Side-chain swaps in an antibody Fv against a Pelagibacter nuclease

The site on the putative pre-16S rRNA nuclease of Pelagibacter ubique posed a largely polar problem. Its loops and helices displayed charged groups, hydroxyls and amides, with a few aliphatic side chains among them. An antibody covering such a surface has to compensate for the water it displaces from each polar group. All structures and outcomes here were computed from modelled complexes, and none was measured.

Target sequence: MITIEDFKIKHTNKVRFIGLDLGSKRIGVSICDERQSIATPFKTINKTNTNELIDELKIIIKDNNIGGIIVGNPVNMDGSLGRSAQSVNDVASNISKSIDLPVILWDERLSTVGAFNLSSLLDVNVSKRVKTIDQNAAAFILQGAIDFLNN

Starting Fv: VH: EVQLVESGGGLVQPGGSLRLSCAASGFTFSSYYMNWVRQAPGKGLEWVGEIRNKALSYTTHYAESVKGRFTISRDDSKNSLYLQMNSLKTEDTAVYYCARGPEYILGSGWPSDYFDPWGQGTTVTVSS VL: DIVMTQTPLSLSVTPGQPASISCKSSQSLLDSDGKTYLNWVLQKPGQSPQRLIYEVSKRFSGVPDRFSGSGSGTDFTLKISRVEAEDVGVYYCMQSIQHPTFGQGTKLEIK

The two are predicted to dock like this:
């Protein structure tokens, strides 16, 4: 894994990134355009182990011209790494060892709760909001990271 | 019924090695984080280390006092947890407990229920 | 490491009376997932430790409802509404937000 600051210096345009939300009940996936300007929800992965997750990611990477993976890092508000962040770091490290692309942790102090609250403010169906909340959280993660990279 | 049974304790000289085992039954062993906790004579509880499950690639974490000397492993096919203790010191004298951490399945959220159950413990004595 | 500090370290209680044990952590035990990773463990005389409470206030199955936990952030309390003879032992608070650490223990005795 590398830092986002190091990736900002070294990365090239014209590839897409995916964002991962590993801190939810299901694994949310988002994707950005080749100009790396807009992140959108993509899919949800329902796998029970890291090897199955990696196999699914390899398919997504091949089919979509992916040049980098952004993983939400659920650090606590004081910057400490709690139980969630430690577990996410373990999974991200295993992805980095198995997939030959940059894997970057992005500080999640803007939470998945924000994505759910936005859906509620827009009067969308509650059942539909629950099904898309992890994809929306993954999109917020990826959007934050690509905004930083483009600034 | 959920059970954890430790074995392998004994008397060993400083600098020696010892391997502890914990036999698990009554639950899906492979889904749970597993831990070792020790208690020196007349002292409180001290966490020794954790091994995570298959979903987190069996990653291990250790207390600073045992890093580089102790190794935790597990065999899910035998429902067994192990603690390999090398370069033993007199300060390692304690009752060693096997303790079940929480269940985790990838994508299920982060569990919080530590520790249930505890084993009965096995005694390690490190002395000349 | 997160330091867990218990008070008192020893407590002598008349049967049927309440008991209260305080636990302080050196940093917040609230995780980004919204859960607070504070646990209580009981070790009765001559026995291995046993589960009591997790997530501040959630009792494990089989734990009597006279045991209650409360608190948030860094300050936590275990209360026993009416102490019974079987409650004798050493009570430990423990954090599990990171690698677990325990308080010093509070020895509960009947007077």

Numbering runs sequentially along each chain. Antibody residues carry VH or VL, and residues without a chain label belong to the target. The starting Fv was the first reference, and any design that outranked the reference replaced it.

In the starting model, VH E50, VH Y114, VL Y37 and the backbone of CDR-L3 surrounded target R83. VH R52 formed a salt bridge with D90, while in CDR-H3, VH L106 lay against I27, T48, N49 and L53.

In round 1, VH G101A + VH P111Y ranked lower than the reference. Neither CDR-H3 residue had held a steady target contact, and the variant could not be placed reliably. Glycine and proline both strongly influence backbone shape, so a change in the loop was possible, but the contacts offered no explanation.

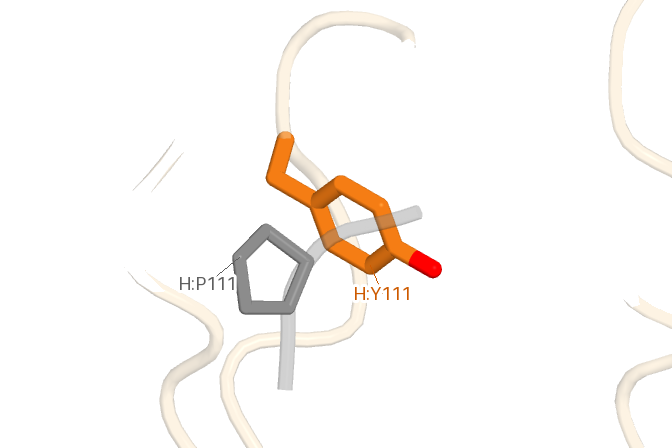
VH P111Y, with the old side chain in gray and the new in orange; target residues, blue in the close-ups, are too distant to appear here. Here and below, any dashes link polar atoms that lie close in one sampled model; the text follows the consensus of the predictions, so the two can differ.

In round 2, VH G107N + VH W110S + VH P111W was predicted to be tolerated, ranking about level with the reference, which was kept. VH N107 traded the glycine's backbone hydrogen bond with R26 for a bond and packing at L22. VH S110 lost the tryptophan's contacts with G23, S84, S87 and V88, while VH W111 settled against R83 and S87. The new indole may have partly compensated for the old one.

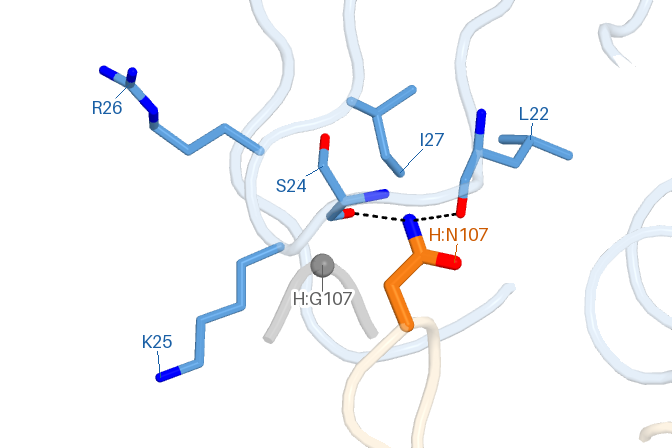
VH G107N with target L22, S24, K25, R26 and I27.

Round 3 tested VH Y104F alone, and computed binding went up. Neither ring made a steady target contact from this CDR-H3 position, and VH W110 lost its packing with V88, so the contacts did not show why removing the hydroxyl helped. This variant became the reference.

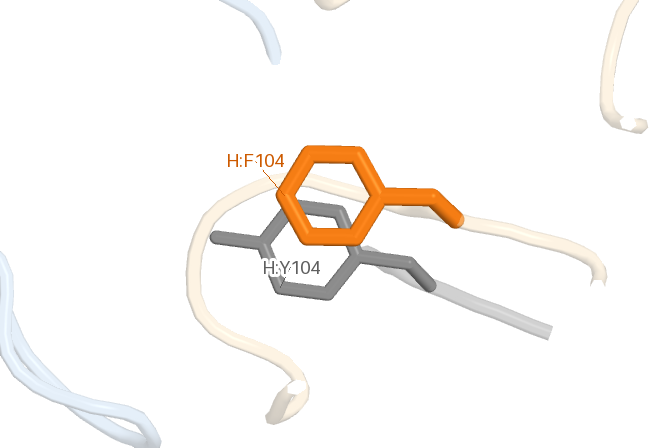
VH Y104F, with no target residue near enough to draw.

In round 4, VH F104Y + VH P111Y + VH S112P scored below the new reference. The restored VH Y104 rested on S87 and V91, whereas VH Y111 and VH P112 only grazed R83. In CDR-H2, VH A55 exchanged its backbone hydrogen bond to T50 for one to N94, and VH T59 no longer packed against D90. These shifts may have outweighed the added aromatic contact.

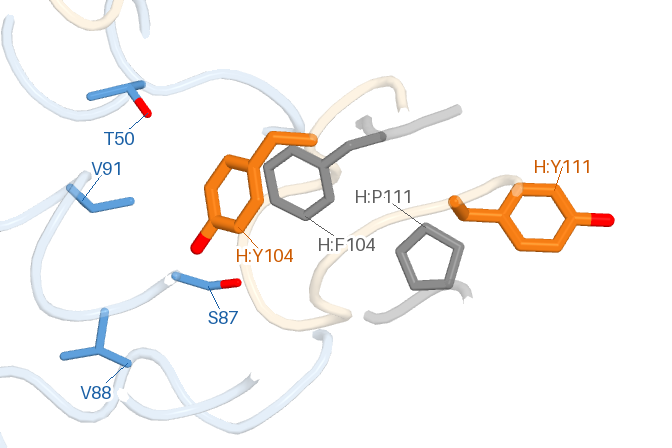
VH F104Y + VH P111Y with target T50, S87, V88 and V91.

Round 5 combined VH L106N + VH S108E + VH Y114W + VL D33H and was predicted to be severely damaging. No dependable pose emerged. In the reference, VH L106 had nestled beside I27 and L53, and VH Y114 had hydrogen-bonded to R83, while the other two residues made only glancing contacts. Losing the leucine's nonpolar surface or the tyrosine's hydroxyl could have mattered, but the four swaps could not be separated.

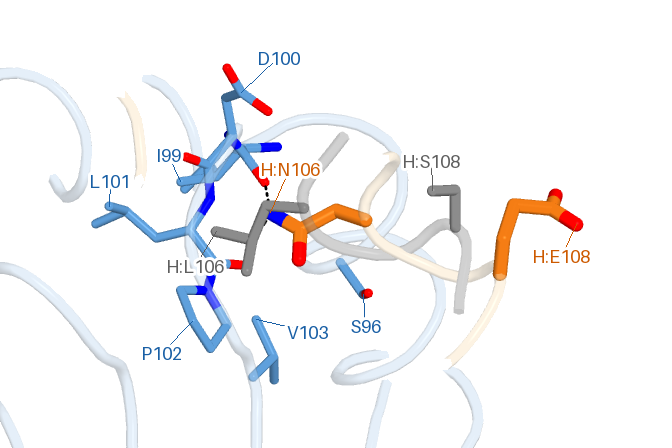
VH L106N + VH S108E with target S96, I99, D100, L101, P102 and V103.

With VH F104Y + VH P111Y + VL S96D in round 6, computed binding went down. VL D96 in CDR-L3 kept the serine's backbone hydrogen bond to R83 and added a salt bridge, and VH Y104 met S87. Meanwhile VH L106 lost its backbone bond with T48, and VH T59 its packing on D90. Burying a carboxylate costs hydration energy, so the new charge pair may have brought little net benefit.

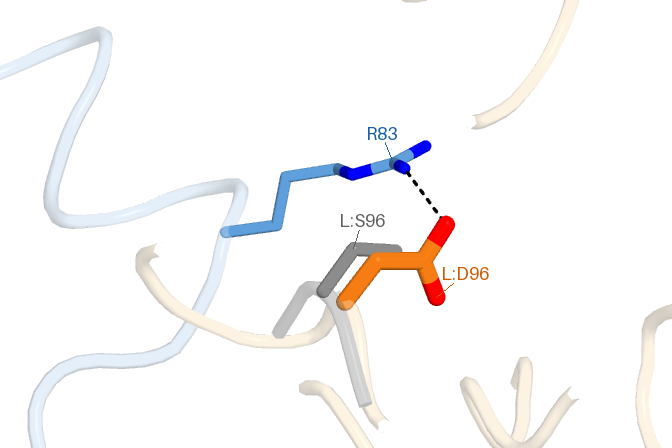
VL S96D with target R83.

In round 7, VH F104Y + VH G109S + VH P111Y probably ranked lower, and the reference stayed. VH G109 had shared a backbone hydrogen bond with S24, but the serine found no steady partner, perhaps because it allowed fewer backbone angles. R83 gained a salt bridge with VH D113 and packing from VH W110 while losing its hydrogen bond with VH Y114.

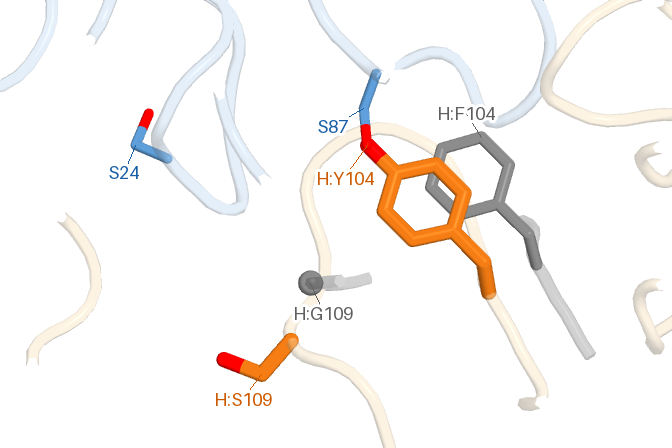
VH G109S + VH F104Y with target S24 and S87.

Round 8, VH F104Y + VH P111Y + VL H99F, also appeared to score below the reference, though with some doubt. VL H99 had brushed Q86, and the phenylalanine made no lasting contact. R83 changed partners as in round 7, which suggested that the shared VH swaps contributed to that rearrangement.

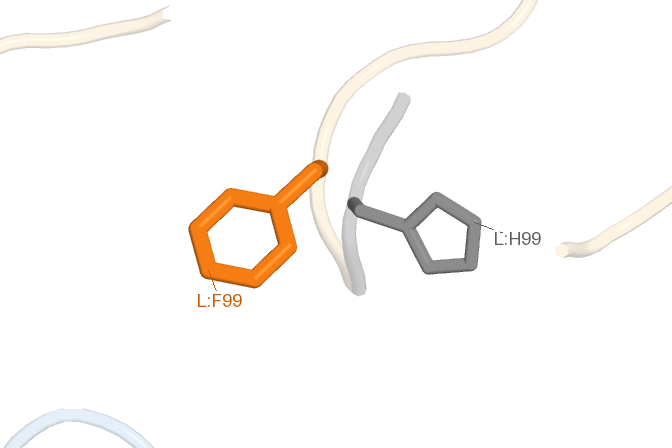
VL H99F, with no target residue within drawing distance.

In round 9, VH S31D + VH Y33F + VH F104Y + VH P111Y + VH P117Y was predicted to be advantageous and became the reference. Of the five new residues, only VH Y104 steadily touched the target, at S87. Elsewhere, VH L56 gained packing with S87, VH W110 shifted from S84 to R83, and VH G107 bonded to the K25 backbone, while VH L106 lost its bond with T48.

VH F104Y + VH P111Y had appeared in four combinations that ranked lower or probably lower. The difference therefore seemed to involve the two CDR-H1 swaps or VH P117Y at the base of CDR-H3. They may have acted indirectly on loop shape, but none was tested alone.

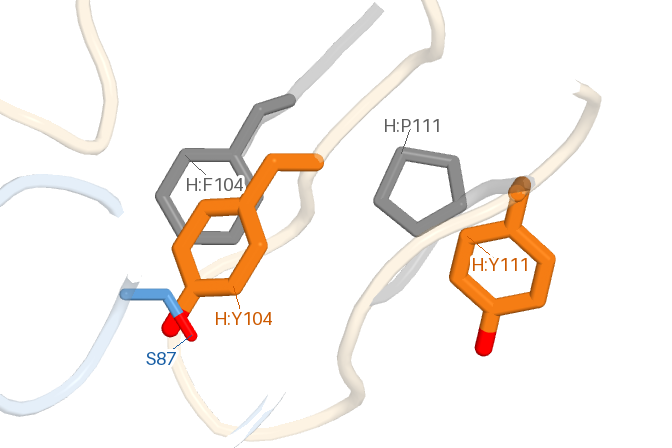
VH F104Y + VH P111Y with target S87.

In round 10, VH A55Y + VL S96Q ranked far lower, with no trustworthy placement on the target. The backbone of VH A55 had hydrogen-bonded to T50, and VL S96 had held R83 through both backbone and side chain. Both were small residues making close polar contacts, so extra bulk at either could have pushed the partners apart.

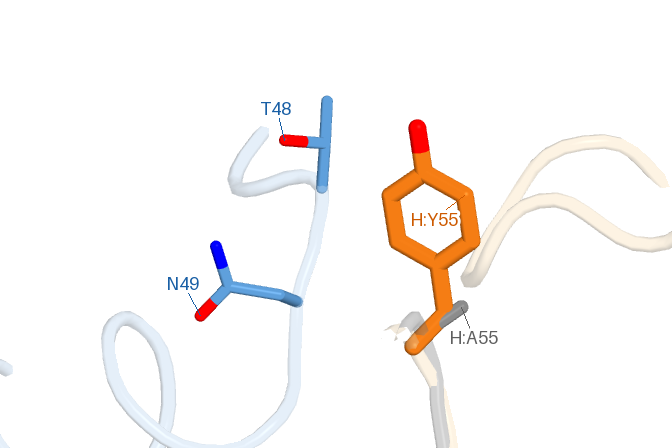
VH A55Y with target T48 and N49.

Round 11 introduced VH D31S + VH Y117P + VL H99F, and computed binding went down. The VH positions lacked steady target contacts before and after, and VL F99 skimmed Q86 as the histidine had. VH R52 even gained a hydrogen bond to Q86, so the contacts left the drop unexplained. It fitted an indirect role for VH D31 or VH Y117, although VL H99F, also present in round 8, could have been responsible.

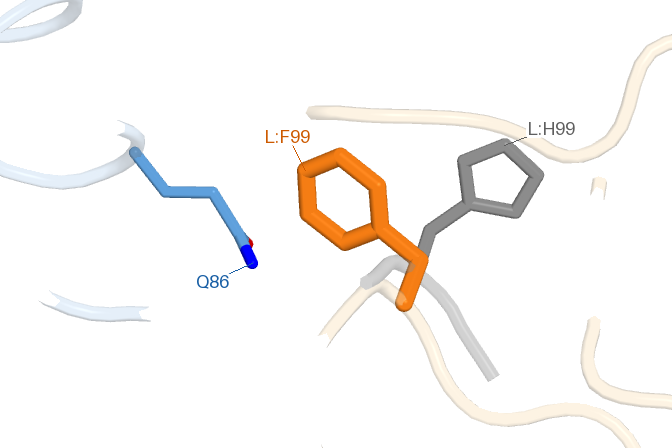
VL H99F with target Q86.

In round 12, the single swap VH K54Y scored slightly above the reference and was carried forward. The CDR-H2 lysine had scarcely reached N49, whereas the tyrosine packed against it and made a hydrogen bond to it through its own backbone. A flat ring plausibly gave the asparagine a better surface to rest on than a flexible, charged chain.

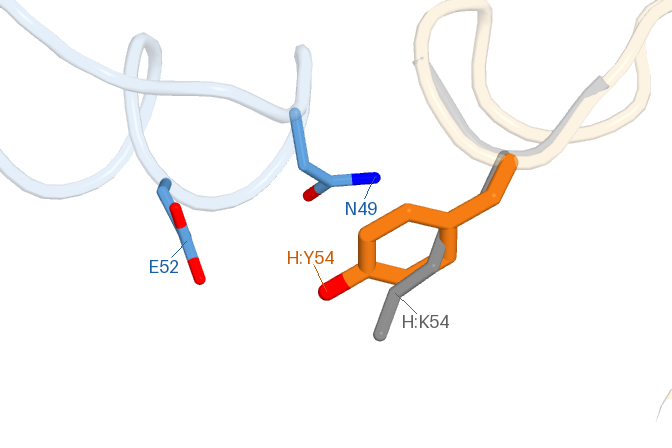
VH K54Y with target N49 and E52.

Round 13, VH A55T + VL Y37D + VL Q98F, scored far below the reference and gave no reliable complex. The swaps put a branched side chain where VH A55 had bonded to T50, removed the VL Y37 ring that lay against R83, and took away the VL Q98 amide that bonded to the L81 backbone. Any of these could have contributed. As in round 6, a set that added an acid near R83 brought no predicted gain.

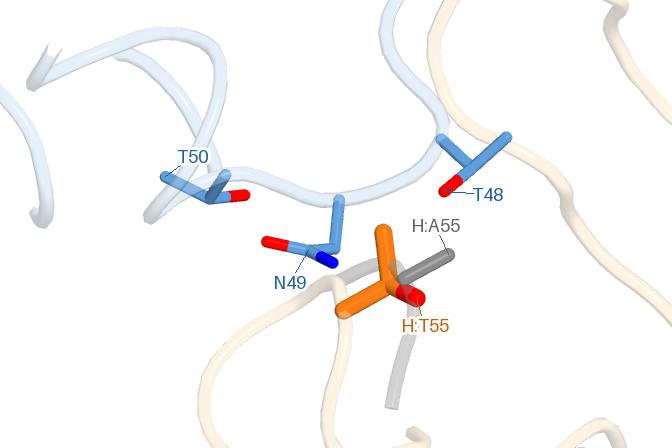
VH A55T with target T48, N49 and T50.

In round 14, VH L106K alone was predicted to be highly damaging. The leucine had packed against I27, T48 and N49, and with lysine the Fv could not be positioned with confidence. A charged amine probably suited this partly nonpolar patch poorly, especially near K25 and K47. A need for hydrophobic packing here would also fit round 5, which included asparagine at this position.

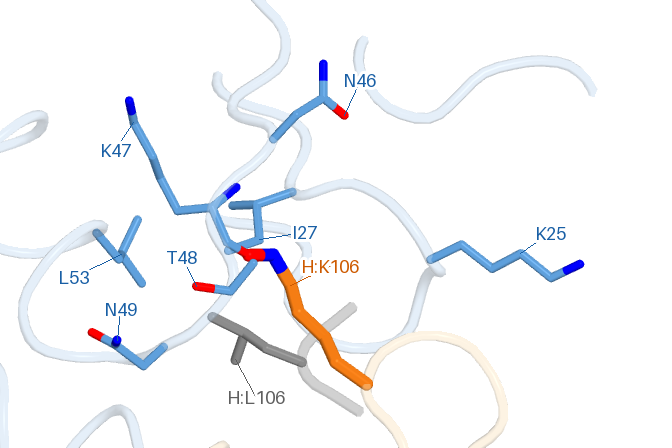
VH L106K with target K25, I27, N46, K47, T48, N49 and L53.

The best design overall was that of round 12, which differed from the start by VH S31D + VH Y33F + VH K54Y + VH P111Y + VH P117Y. It ranked far higher than the starting Fv, and its interface was predicted with moderate confidence.

Final Fv: VH: EVQLVESGGGLVQPGGSLRLSCAASGFTFSDYFMNWVRQAPGKGLEWVGEIRNYALSYTTHYAESVKGRFTISRDDSKNSLYLQMNSLKTEDTAVYYCARGPEYILGSGWYSDYFDYWGQGTTVTVSS VL: DIVMTQTPLSLSVTPGQPASISCKSSQSLLDSDGKTYLNWVLQKPGQSPQRLIYEVSKRFSGVPDRFSGSGSGTDFTLKISRVEAEDVGVYYCMQSIQHPTFGQGTKLEIK

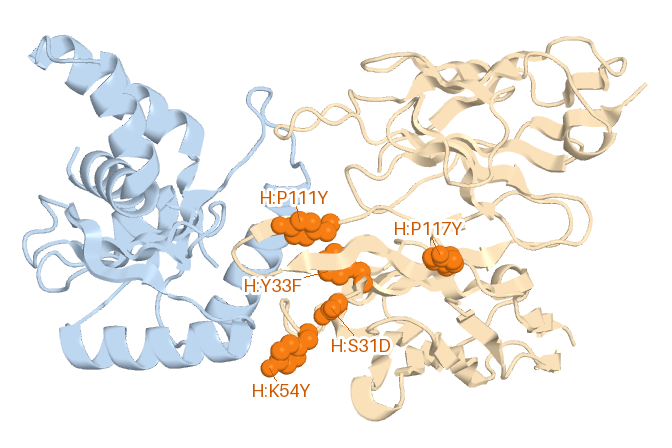
The whole final complex, with the target in pale blue, the Fv in pale orange and the side chains that differ from the start as orange spheres.

Taken together, the predictions favored a hydrophobic anchor amid polar contacts. The clearest preference was for leucine over lysine at VH 106, against I27, T48 and N49. In the final model, R83 was held by the aromatic rings of VH W110 and VL Y37, the carboxylate of VH D113 and the small polar VL S96, although a set that moved the tryptophan one position along was tolerated in the starting design. VH R52 supplied a positive charge for D90, VL D31 and VL S32 hydrogen-bonded to N76, and VL Q98 reached the L81 backbone.

Along N49 and T50, the models slightly preferred tyrosine at VH 54, next to a small alanine at VH 55. They also favored the round 9 swaps as a group, though most made no steady target contact. They argued against a positive charge at VH 106 and, on the weaker evidence of combined swaps, against added bulk at VH 55 or VL 96, loss of the VL Y37 ring or VL Q98 amide, and extra acids around R83.